The target is a NIPSNAP domain-containing protein from Myxococcia.

Target sequence: MSDERGGDPIFVLDELVLVPGALEPFLEALEKDYRPGAEARGQRLLHRWVTPPTTAGGVAHTVVLVWQLRGVEGFWKMRSQNSTPEIAAWWADAGRFFVSRTRRWAAEADGLPALDALGRINA

Starting binder: MSLSLEEVVKKAREGAREALRVLKKKGIKPEVDDIEFFIIKKLAKEMGEKIPIFDKALTEVLQEFQSEEPLTEEVIDEIVEKVKKKLEEALS

The two are predicted to dock like this:
Amino acid sequence: MSDERGGDPIFVLDELVLVPGALEPFLEALEKDYRPGAEARGQRLLHRWVTPPTTAGGVAHTVVLVWQLRGVEGFWKMRSQNSTPEIAAWWADAGRFFVSRTRRWAAEADGLPALDALGRINA
Amino acid sequence: MSLSLEEVVKKAREGAREALRVLKKKGIKPEVDDIEFFIIKKLAKEMGEKIPIFDKALTEVLQEFQSEEPLTEEVIDEIVEKVKKKLEEALS
């Protein structure tokens, strides 16, 4: 904890293009096997957005996961914690549900950290 | 103040290699977005603002490297060389 004052949240956005029909099994695996640990590590899942927004059977959905982290410090801690073989193995196994996964960093427009503040890596 | 193309490319290479060094020391697996972040951090420190043509070229090149392949110094050199080529084309 080097600077807790201005601990505006950092977000991580996972976009997963799922194989057809994988929505329910992916969300079940995520909620049962991954999310509890992630939240214990300080990674709060805010949204599980799905497109197209329908339940039609066999449709290939894309899921957007929005994770909220406790500021810049929490973001770099997440990066370190998620660099373990255990977490990598979970995502590799989850690859059976999706054809691609991308990840992006975000902040609220009104809560953008200064470049130097974002660069303080307290892993 | 503005940097020459060669100075921009040199700083980009330095920033990208710094990403590998710093993140490995912290136990963090480097990702493509880290390369962009460390390069921008390096250039912003020297100039105070992003170079719009540079940022566009870097983003386009990095899209080619959104893969599972490990980020090594050899991969970084390839990234930077492609950025240099795109910048030469944009400025010619």
């Amino acid at each position: 904890m080097s600077d807790e004052r201005g601990g505006d949240p950092i977000f991580v956005l996972d976009e997963l293009v799922l194989v057809p029909g994988a929505l329910e099994p992916f969300l079940e695996a995520l909620e049962k096997d991954y999310r509890p640990g992630a939240e214990a590590r300080g990674q709060r899942l805010l949204h599980r957005w799905v497109t197209p927004p329908t339940t039609a059977g066999g449709v290939a959905h894309t899921v957007v996961l929005v994770w909220q982290l406790r500021g810049v410090e929490g973001f770099w801690k997440m990066r370190s914690q998620n660099s373990t073989p255990e977490i990598a193995a979970w995502w590799a196994d989850a690859g059976r549900f999706f054809v691609s996964r991308t990840r992006r960093w975000a902040a609220e427009a009104d809560g953008l950290p200064a470049l130097d503040a974002l660069g303080r890596i307290n892993a | 103040m503005s940097l020459s193309l060669e100075e921009v490319v040199k700083k980009a290479r330095e920033g990208a290699r710094e990403a590998l060094r710093v993140l490995k020391k912290k136990g963090i697996k480097p990702e493509v977005d880290d390369i962009e972040f460390f390069i921008i951090k390096k250039l912003a420190k020297e100039m105070g603002e992003k170079i719009p043509i540079f940022d566009k070229a870097l983003t386009e090149v990095l899209q080619e490297f959104q893969s599972e392949e490990p980020l090594t110094e050899e991969v970084i050199d390839e990234i930077v060389e492609k950025v240099k080529k795109k910048l030469e084309e944009a400025l010619s």

Every structure and binding outcome here is computed by a model, not measured.

## Variant 1: position 41

Q: Binder Lys41, in helix 2, grazes target Leu115. Does mutating lysine 41 to tyrosine give the target a stronger partner than the starting design?

A: No, a far weaker one is predicted, with no reliable bound arrangement. A rigid ring may fit poorly where flexible lysine can bend away.

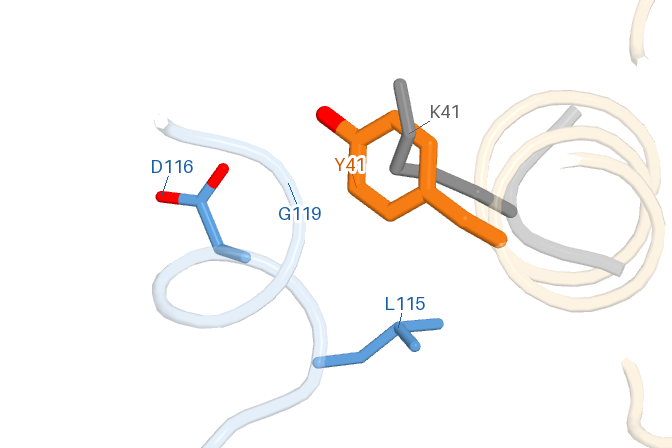
Lysine 41 to tyrosine near Leu115, Asp116 and Gly119, with the old side chain gray, the new one orange and target residues blue. Throughout, dashed lines are the polar contacts of just the one model drawn; the text counts only contacts that most of the models share.

## Variant 2: positions 31, 37 and 40

Q: Binder Phe37 rests against target Trp105, Leu115, Leu118 and Gly119, while Glu31 brushes target Arg79 and Ile40 brushes target Leu115. Do glutamate 31 to proline, phenylalanine 37 to methionine and isoleucine 40 to arginine tighten or loosen the complex?

A: They greatly loosen the modelled complex, leaving its geometry uncertain. Losing the ring from that nonpolar patch could be responsible, but no mutation is isolated.

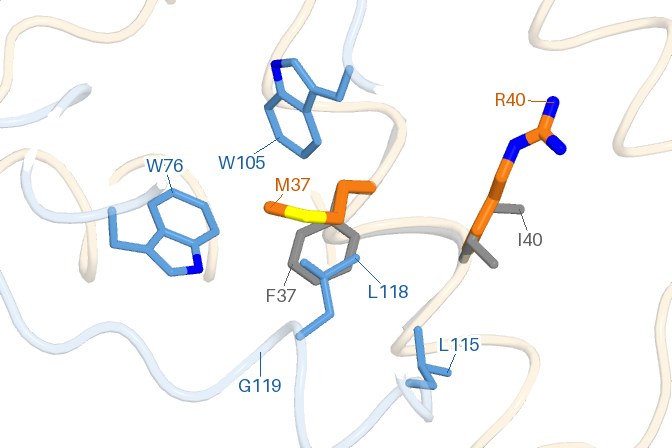
Phenylalanine 37 to methionine and isoleucine 40 to arginine, overlaid on the earlier pose near target Trp105, Leu115 and Leu118.

## Variant 3: position 29

Q: Binder Lys29, in the loop before helix 2, hydrogen-bonds through its backbone to target Arg79 and Ser83. What happens to affinity with lysine 29 to serine?

A: Predicted affinity rises, making this the best design so far. The backbone bonds persist, and binder Glu31 gains packing against target Arg79, a salt bridge to Arg103 and a hydrogen bond to Trp105. The smaller side chain may let the loop settle better.

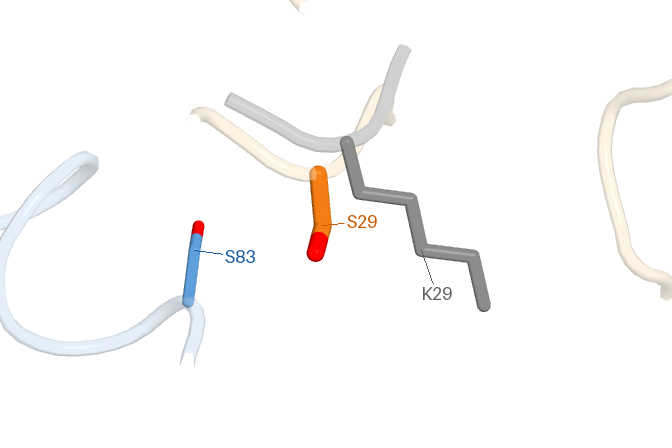
Lysine 29 to serine beside target Ser83.

## Variant 4: positions 28, 31 and 66

Q: Binder Ile28 nestles against target Trp76, Arg79, Ser80 and Ala123. Glu31 pairs with target Arg79 and Arg103, and Gln66 skims target Arg101 and Thr102. Suppose we introduce isoleucine 28 to valine, glutamate 31 to aspartate and glutamine 66 to aspartate. What happens to binding?

A: Predicted binding decreases sharply, with no dependable placement. The shorter side chains at 28 and 31 may fall short of their partners.

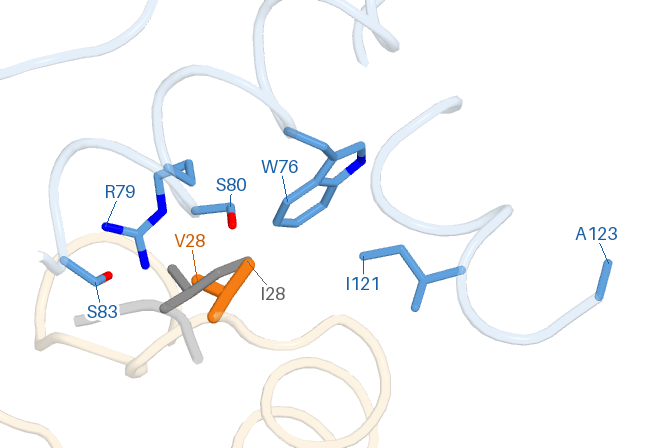
Isoleucine 28 to valine near target Trp76, Arg79, Ser80 and Ala123.

## Variant 5: positions 28, 31 and 68

Q: Binder Ile28 and Glu31 flank target Arg79, while Glu68 lies against target Phe98 and pairs with Arg101. Do isoleucine 28 to threonine, glutamate 31 to arginine and glutamate 68 to phenylalanine make a stronger partner than the best design so far?

A: No, a much weaker one is predicted, without a trustworthy pose. Charge repulsion at 31 and poorer packing at 28 are both plausible causes.

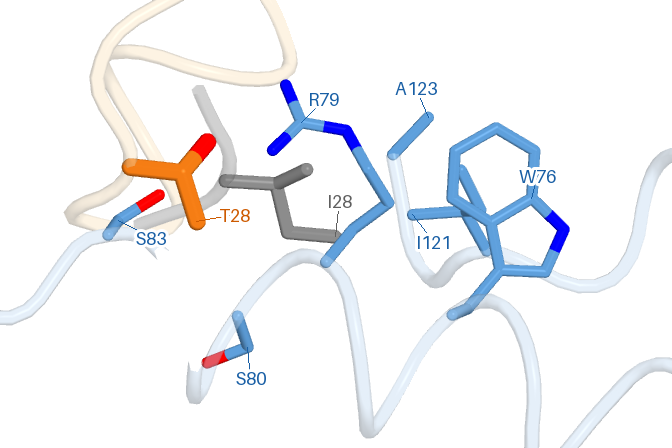
Isoleucine 28 to threonine near target Trp76, Arg79, Ser80 and Ala123.

## Variant 6: position 30

Q: Binder Pro30 only brushes target Arg79. Does proline 30 to histidine tighten or loosen the complex?

A: It loosens the modelled complex greatly, and no clear pose emerges. Proline restricts the backbone, so it probably holds the neighboring loop residues in place.

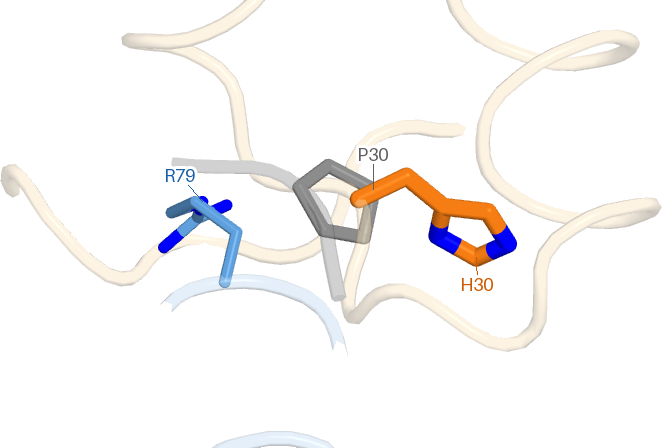
Proline 30 to histidine beside target Arg79.

## Variant 7: positions 23, 31 and 38

Q: Binder Leu23, in helix 1, grazes target Trp76 and Ile121. Glu31 bridges the target's arginines, and Phe38 leans on target Ile121. What happens to affinity with leucine 23 to lysine, glutamate 31 to phenylalanine and phenylalanine 38 to histidine?

A: Predicted affinity falls steeply, and the docking is unreliable. Losing salt bridges and making nonpolar positions polar could both contribute.

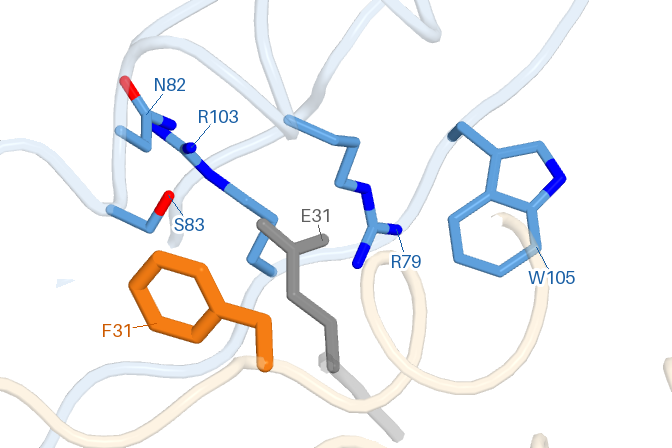
Glutamate 31 to phenylalanine near target Arg79, Arg103 and Trp105.

## Variant 8: position 41

Q: Binder Lys41 still skims target Leu115. Suppose we introduce lysine 41 to tyrosine, now alongside Ser29. What happens to binding?

A: Predicted binding again decreases sharply, with no credible pose. The altered loop apparently does nothing to accommodate the ring.

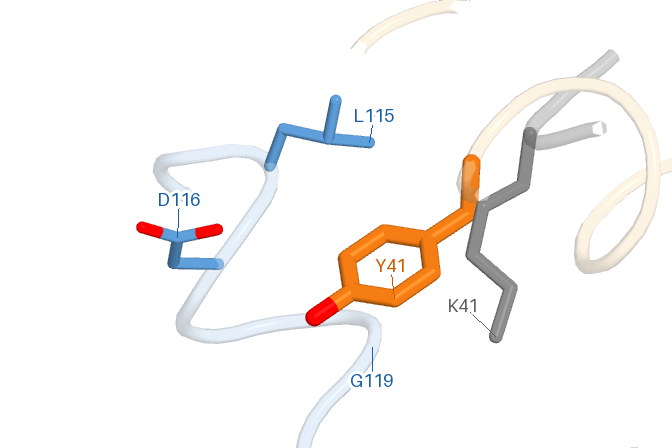
Lysine 41 to tyrosine near target Leu115, Asp116 and Gly119.

## Variant 9: positions 49, 67 and 68

Q: Binder Glu49 has no lasting target contact, Ser67 grazes target Arg101 and Thr102, and Glu68 meets target Phe98 and Arg101. Do glutamate 49 to glycine, serine 67 to asparagine and glutamate 68 to methionine make a stronger partner?

A: Yes, a stronger one is predicted, and it becomes the best design so far. Asn67 hydrogen-bonds to the backbone of target Arg101, while Gly49 and Met68 make no steady contact. That bond to a target strand may outweigh the lost salt bridge, though the mutations are not tested separately.

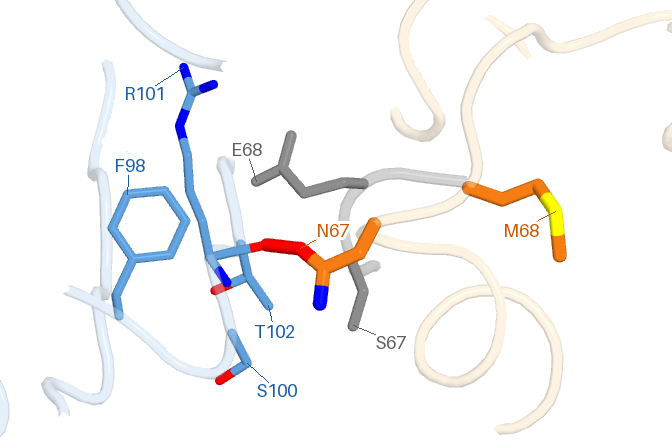
Serine 67 to asparagine and glutamate 68 to methionine near target Phe98, Arg101 and Thr102.

## Variant 10: positions 28, 38 and 44

Q: Binder Ile28 sits against target Trp76, Arg79 and Ser80, Phe38 against target Ile121, and Ala44 just reaches target Leu115. Do isoleucine 28 to valine, phenylalanine 38 to leucine and alanine 44 to glutamate tighten or loosen the complex?

A: They loosen the modelled complex greatly, leaving no convincing arrangement. Reduced nonpolar bulk or the new charge near target Leu115 could be responsible.

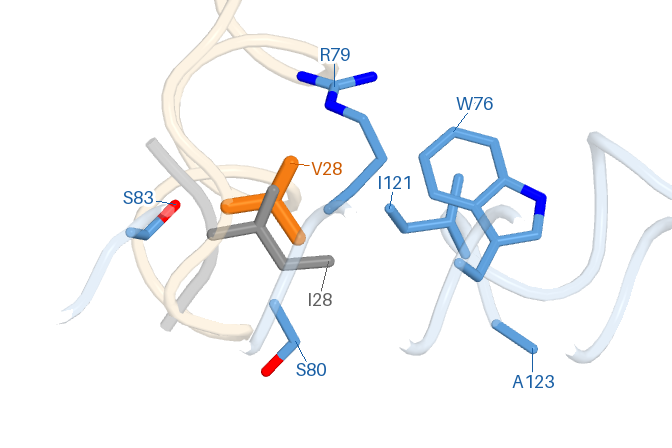
Isoleucine 28 to valine near target Trp76, Arg79 and Ser80.

## Variant 11: position 33

Q: Binder Asp33, in helix 2, lies against target Arg104 and Trp105, forming a salt bridge with the former and a hydrogen bond to the latter's backbone. What happens to affinity with aspartate 33 to phenylalanine?

A: Predicted affinity falls. The ring meets target Phe75 and Trp105, but the aspartate's bonds vanish. Binder Glu31 and Asp34 also lose contact with target Trp105, and Glu36 its salt bridge to target Arg104. Here the aromatic packing seems not to repay those losses.

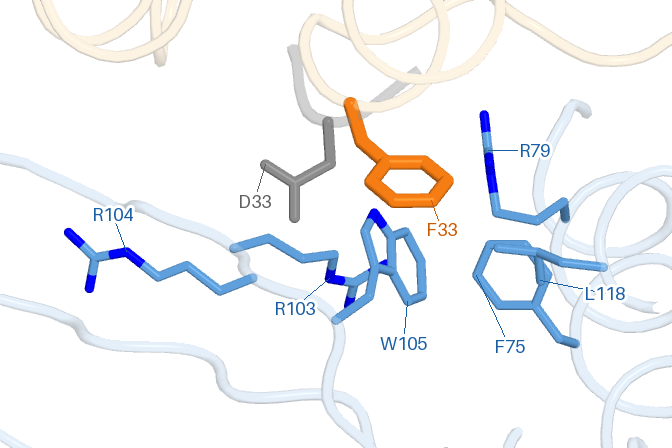
Aspartate 33 to phenylalanine near target Phe75, Arg104 and Trp105.

## Variant 12: positions 23, 31 and 34

Q: Binder Leu23 brushes target Trp76 and Ile121, while Glu31 and Asp34 both pair with target Arg79 and touch Trp105. Suppose we introduce leucine 23 to isoleucine, glutamate 31 to leucine and aspartate 34 to proline. What happens to binding?

A: Predicted binding decreases sharply, and the pose is uncertain. Removing both acids probably leaves target Arg79 unpaired, and proline may distort helix 2.

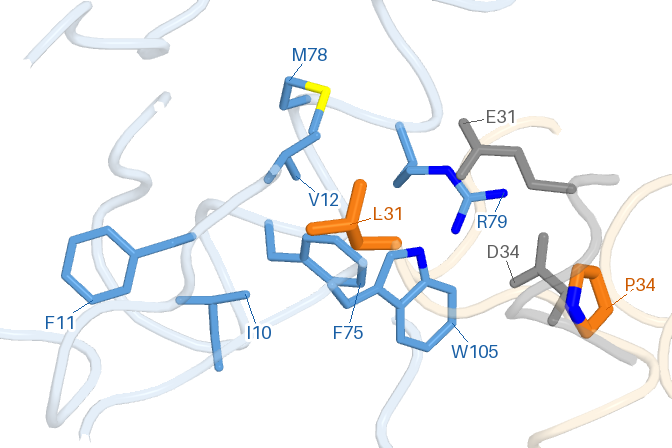
Glutamate 31 to leucine and aspartate 34 to proline, overlaid on the earlier pose near target Phe75, Arg79 and Trp105.

## Variant 13: positions 33, 53 and 59

Q: Binder Asp33 bonds to target Arg104 and Trp105, while Ile53 and Thr59, in helix 3, lack steady target contacts. Do aspartate 33 to phenylalanine, isoleucine 53 to leucine and threonine 59 to serine make a stronger partner?

A: Yes, a stronger one is predicted, and it is now the best design so far. Phe33 lies against target Phe75, Arg103, Arg104 and Trp105. Binder Leu23, Gln66 and Asn67 gain packing on target Trp76, Ser100 and Thr102 respectively, although Glu31 keeps only its salt bridge to target Arg79.

Phe33 alone lowers predicted affinity, so the helix 3 mutations make the difference. Neither steadily touches the target, so contacts do not show how; they may adjust the binder's internal packing.

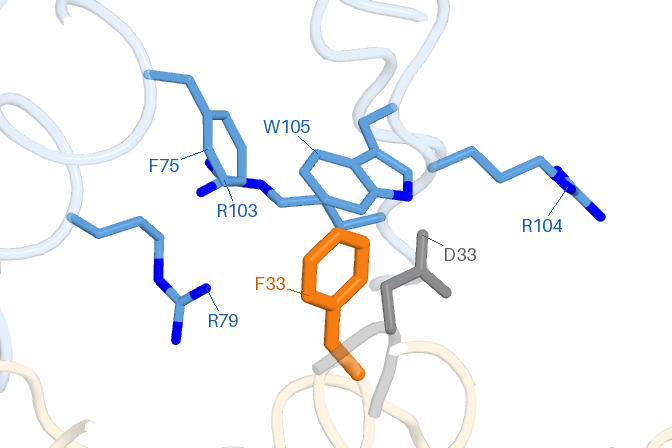
Aspartate 33 to phenylalanine among target Phe75, Arg103, Arg104 and Trp105.

## Variant 14: positions 29, 31 and 67

Q: Binder Ser29 bonds to target Arg79 and Ser83, and Glu31 pairs with target Arg79. Asn67 rests on target Thr102 and now bonds to the Arg103 backbone. Do serine 29 to arginine, glutamate 31 to aspartate and asparagine 67 to glycine tighten or loosen the complex?

A: They greatly loosen the modelled complex. Arg29 and Asp31 preserve their bonds, but Gly67 loses its hold. Binder Phe38 gains target Ile121, while Ile28 leaves target Ala123 and Phe33 leaves target Arg103 and Arg104. Losing the asparagine is a likely contributor.

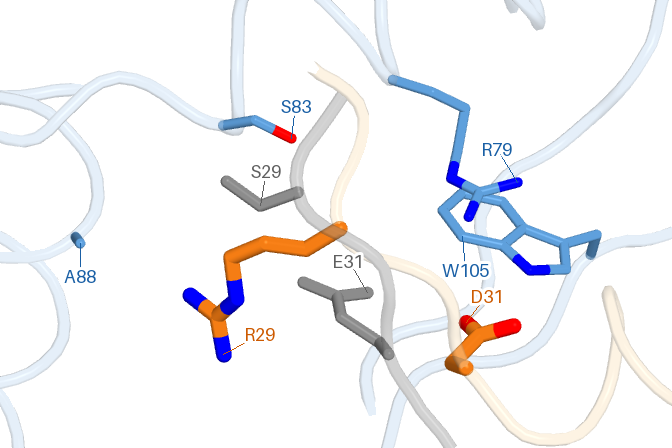
Serine 29 to arginine and glutamate 31 to aspartate near target Arg79, Ser83 and Trp105.

## Variant 15: position 67

Q: Binder Asn67 holds target Thr102 and the Arg103 backbone. What happens to affinity with asparagine 67 to aspartate?

A: Predicted affinity falls steeply. Asp67 makes no lasting contact, binder Phe33 leaves target Arg103 and Arg104, and Phe37 leaves target Trp105. Binder Glu31 and Phe38 regain target Trp105 and Ile121 respectively. The amide probably matters because it can donate a hydrogen bond to a backbone carbonyl, which a carboxylate cannot.

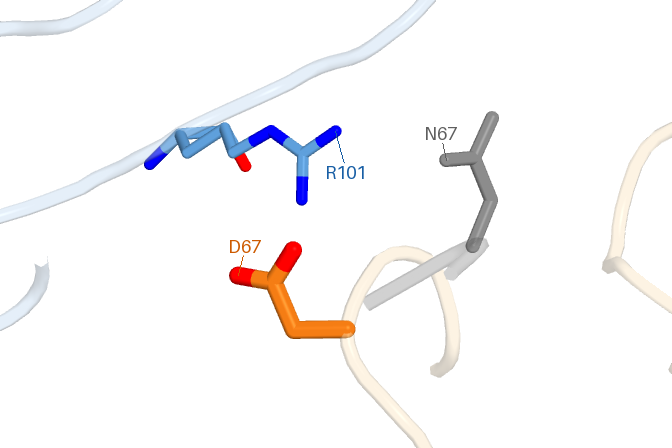
Asparagine 67 to aspartate near target Arg101, with the old binder overlaid on the new pose.

## Variant 16: position 66

Q: Binder Gln66, in a loop, rests on target Ser100. Suppose we introduce glutamine 66 to aspartate. What happens to binding?

A: Predicted binding stays about the same, so the mutation is not kept. Asp66 forms a salt bridge with target Arg101, and binder Met68 reaches target Trp91. These gains may merely offset the lost contact and the cost of shedding water from the charges.

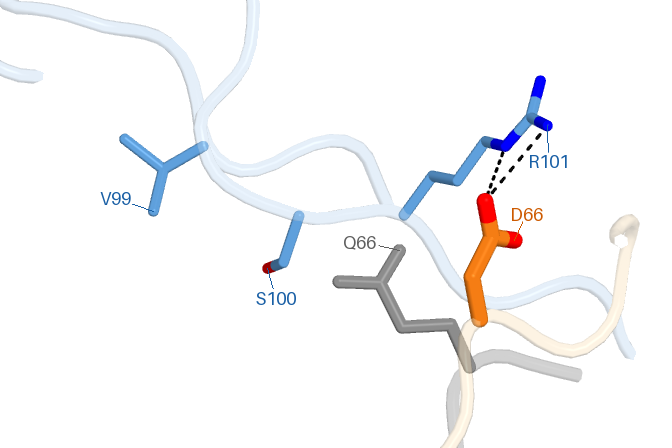
Glutamine 66 to aspartate near target Val99, Ser100 and Arg101.

## What this target wants

Variant 13, which also carries the mutations of variants 3 and 9, is the best overall. It is predicted to bind far better than the starting design, with a confidently modelled interface.

Final binder: MSLSLEEVVKKAREGAREALRVLKKKGISPEVFDIEFFIIKKLAKEMGGKIPLFDKALSEVLQEFQNMEPLTEEVIDEIVEKVKKKLEEALS

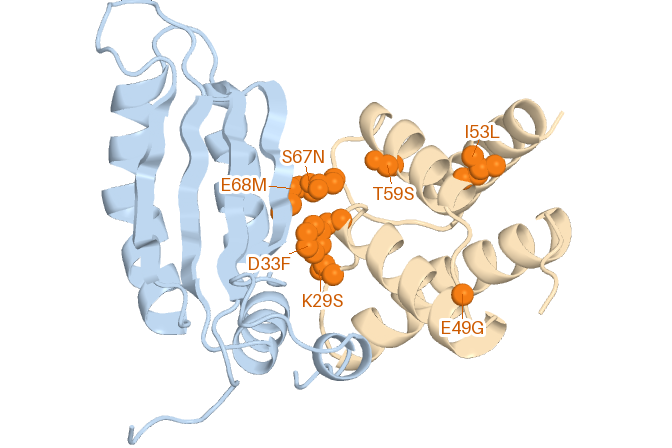
The final complex, with the target pale blue, the binder pale orange and side chains that differ from the start as orange spheres.

The predictions favor nonpolar bulk at binder Ile28, against target Trp76 and Arg79, and at Phe37, against target Trp105, Leu115 and Leu118. They favor acids at binder 31 and 34 facing target Arg79. These four positions change only alongside others, so their individual importance is inferred. Better isolated are serine at 29, proline at 30 and asparagine at 67, whose amide appears to anchor the target strand. Phenylalanine at 33 is favored over aspartate only in company with binder Leu53 and Ser59.

The predictions argue against tyrosine at binder 41, histidine at 30 and aspartate at 67, and an extra salt bridge from position 66 brings no clear computed gain.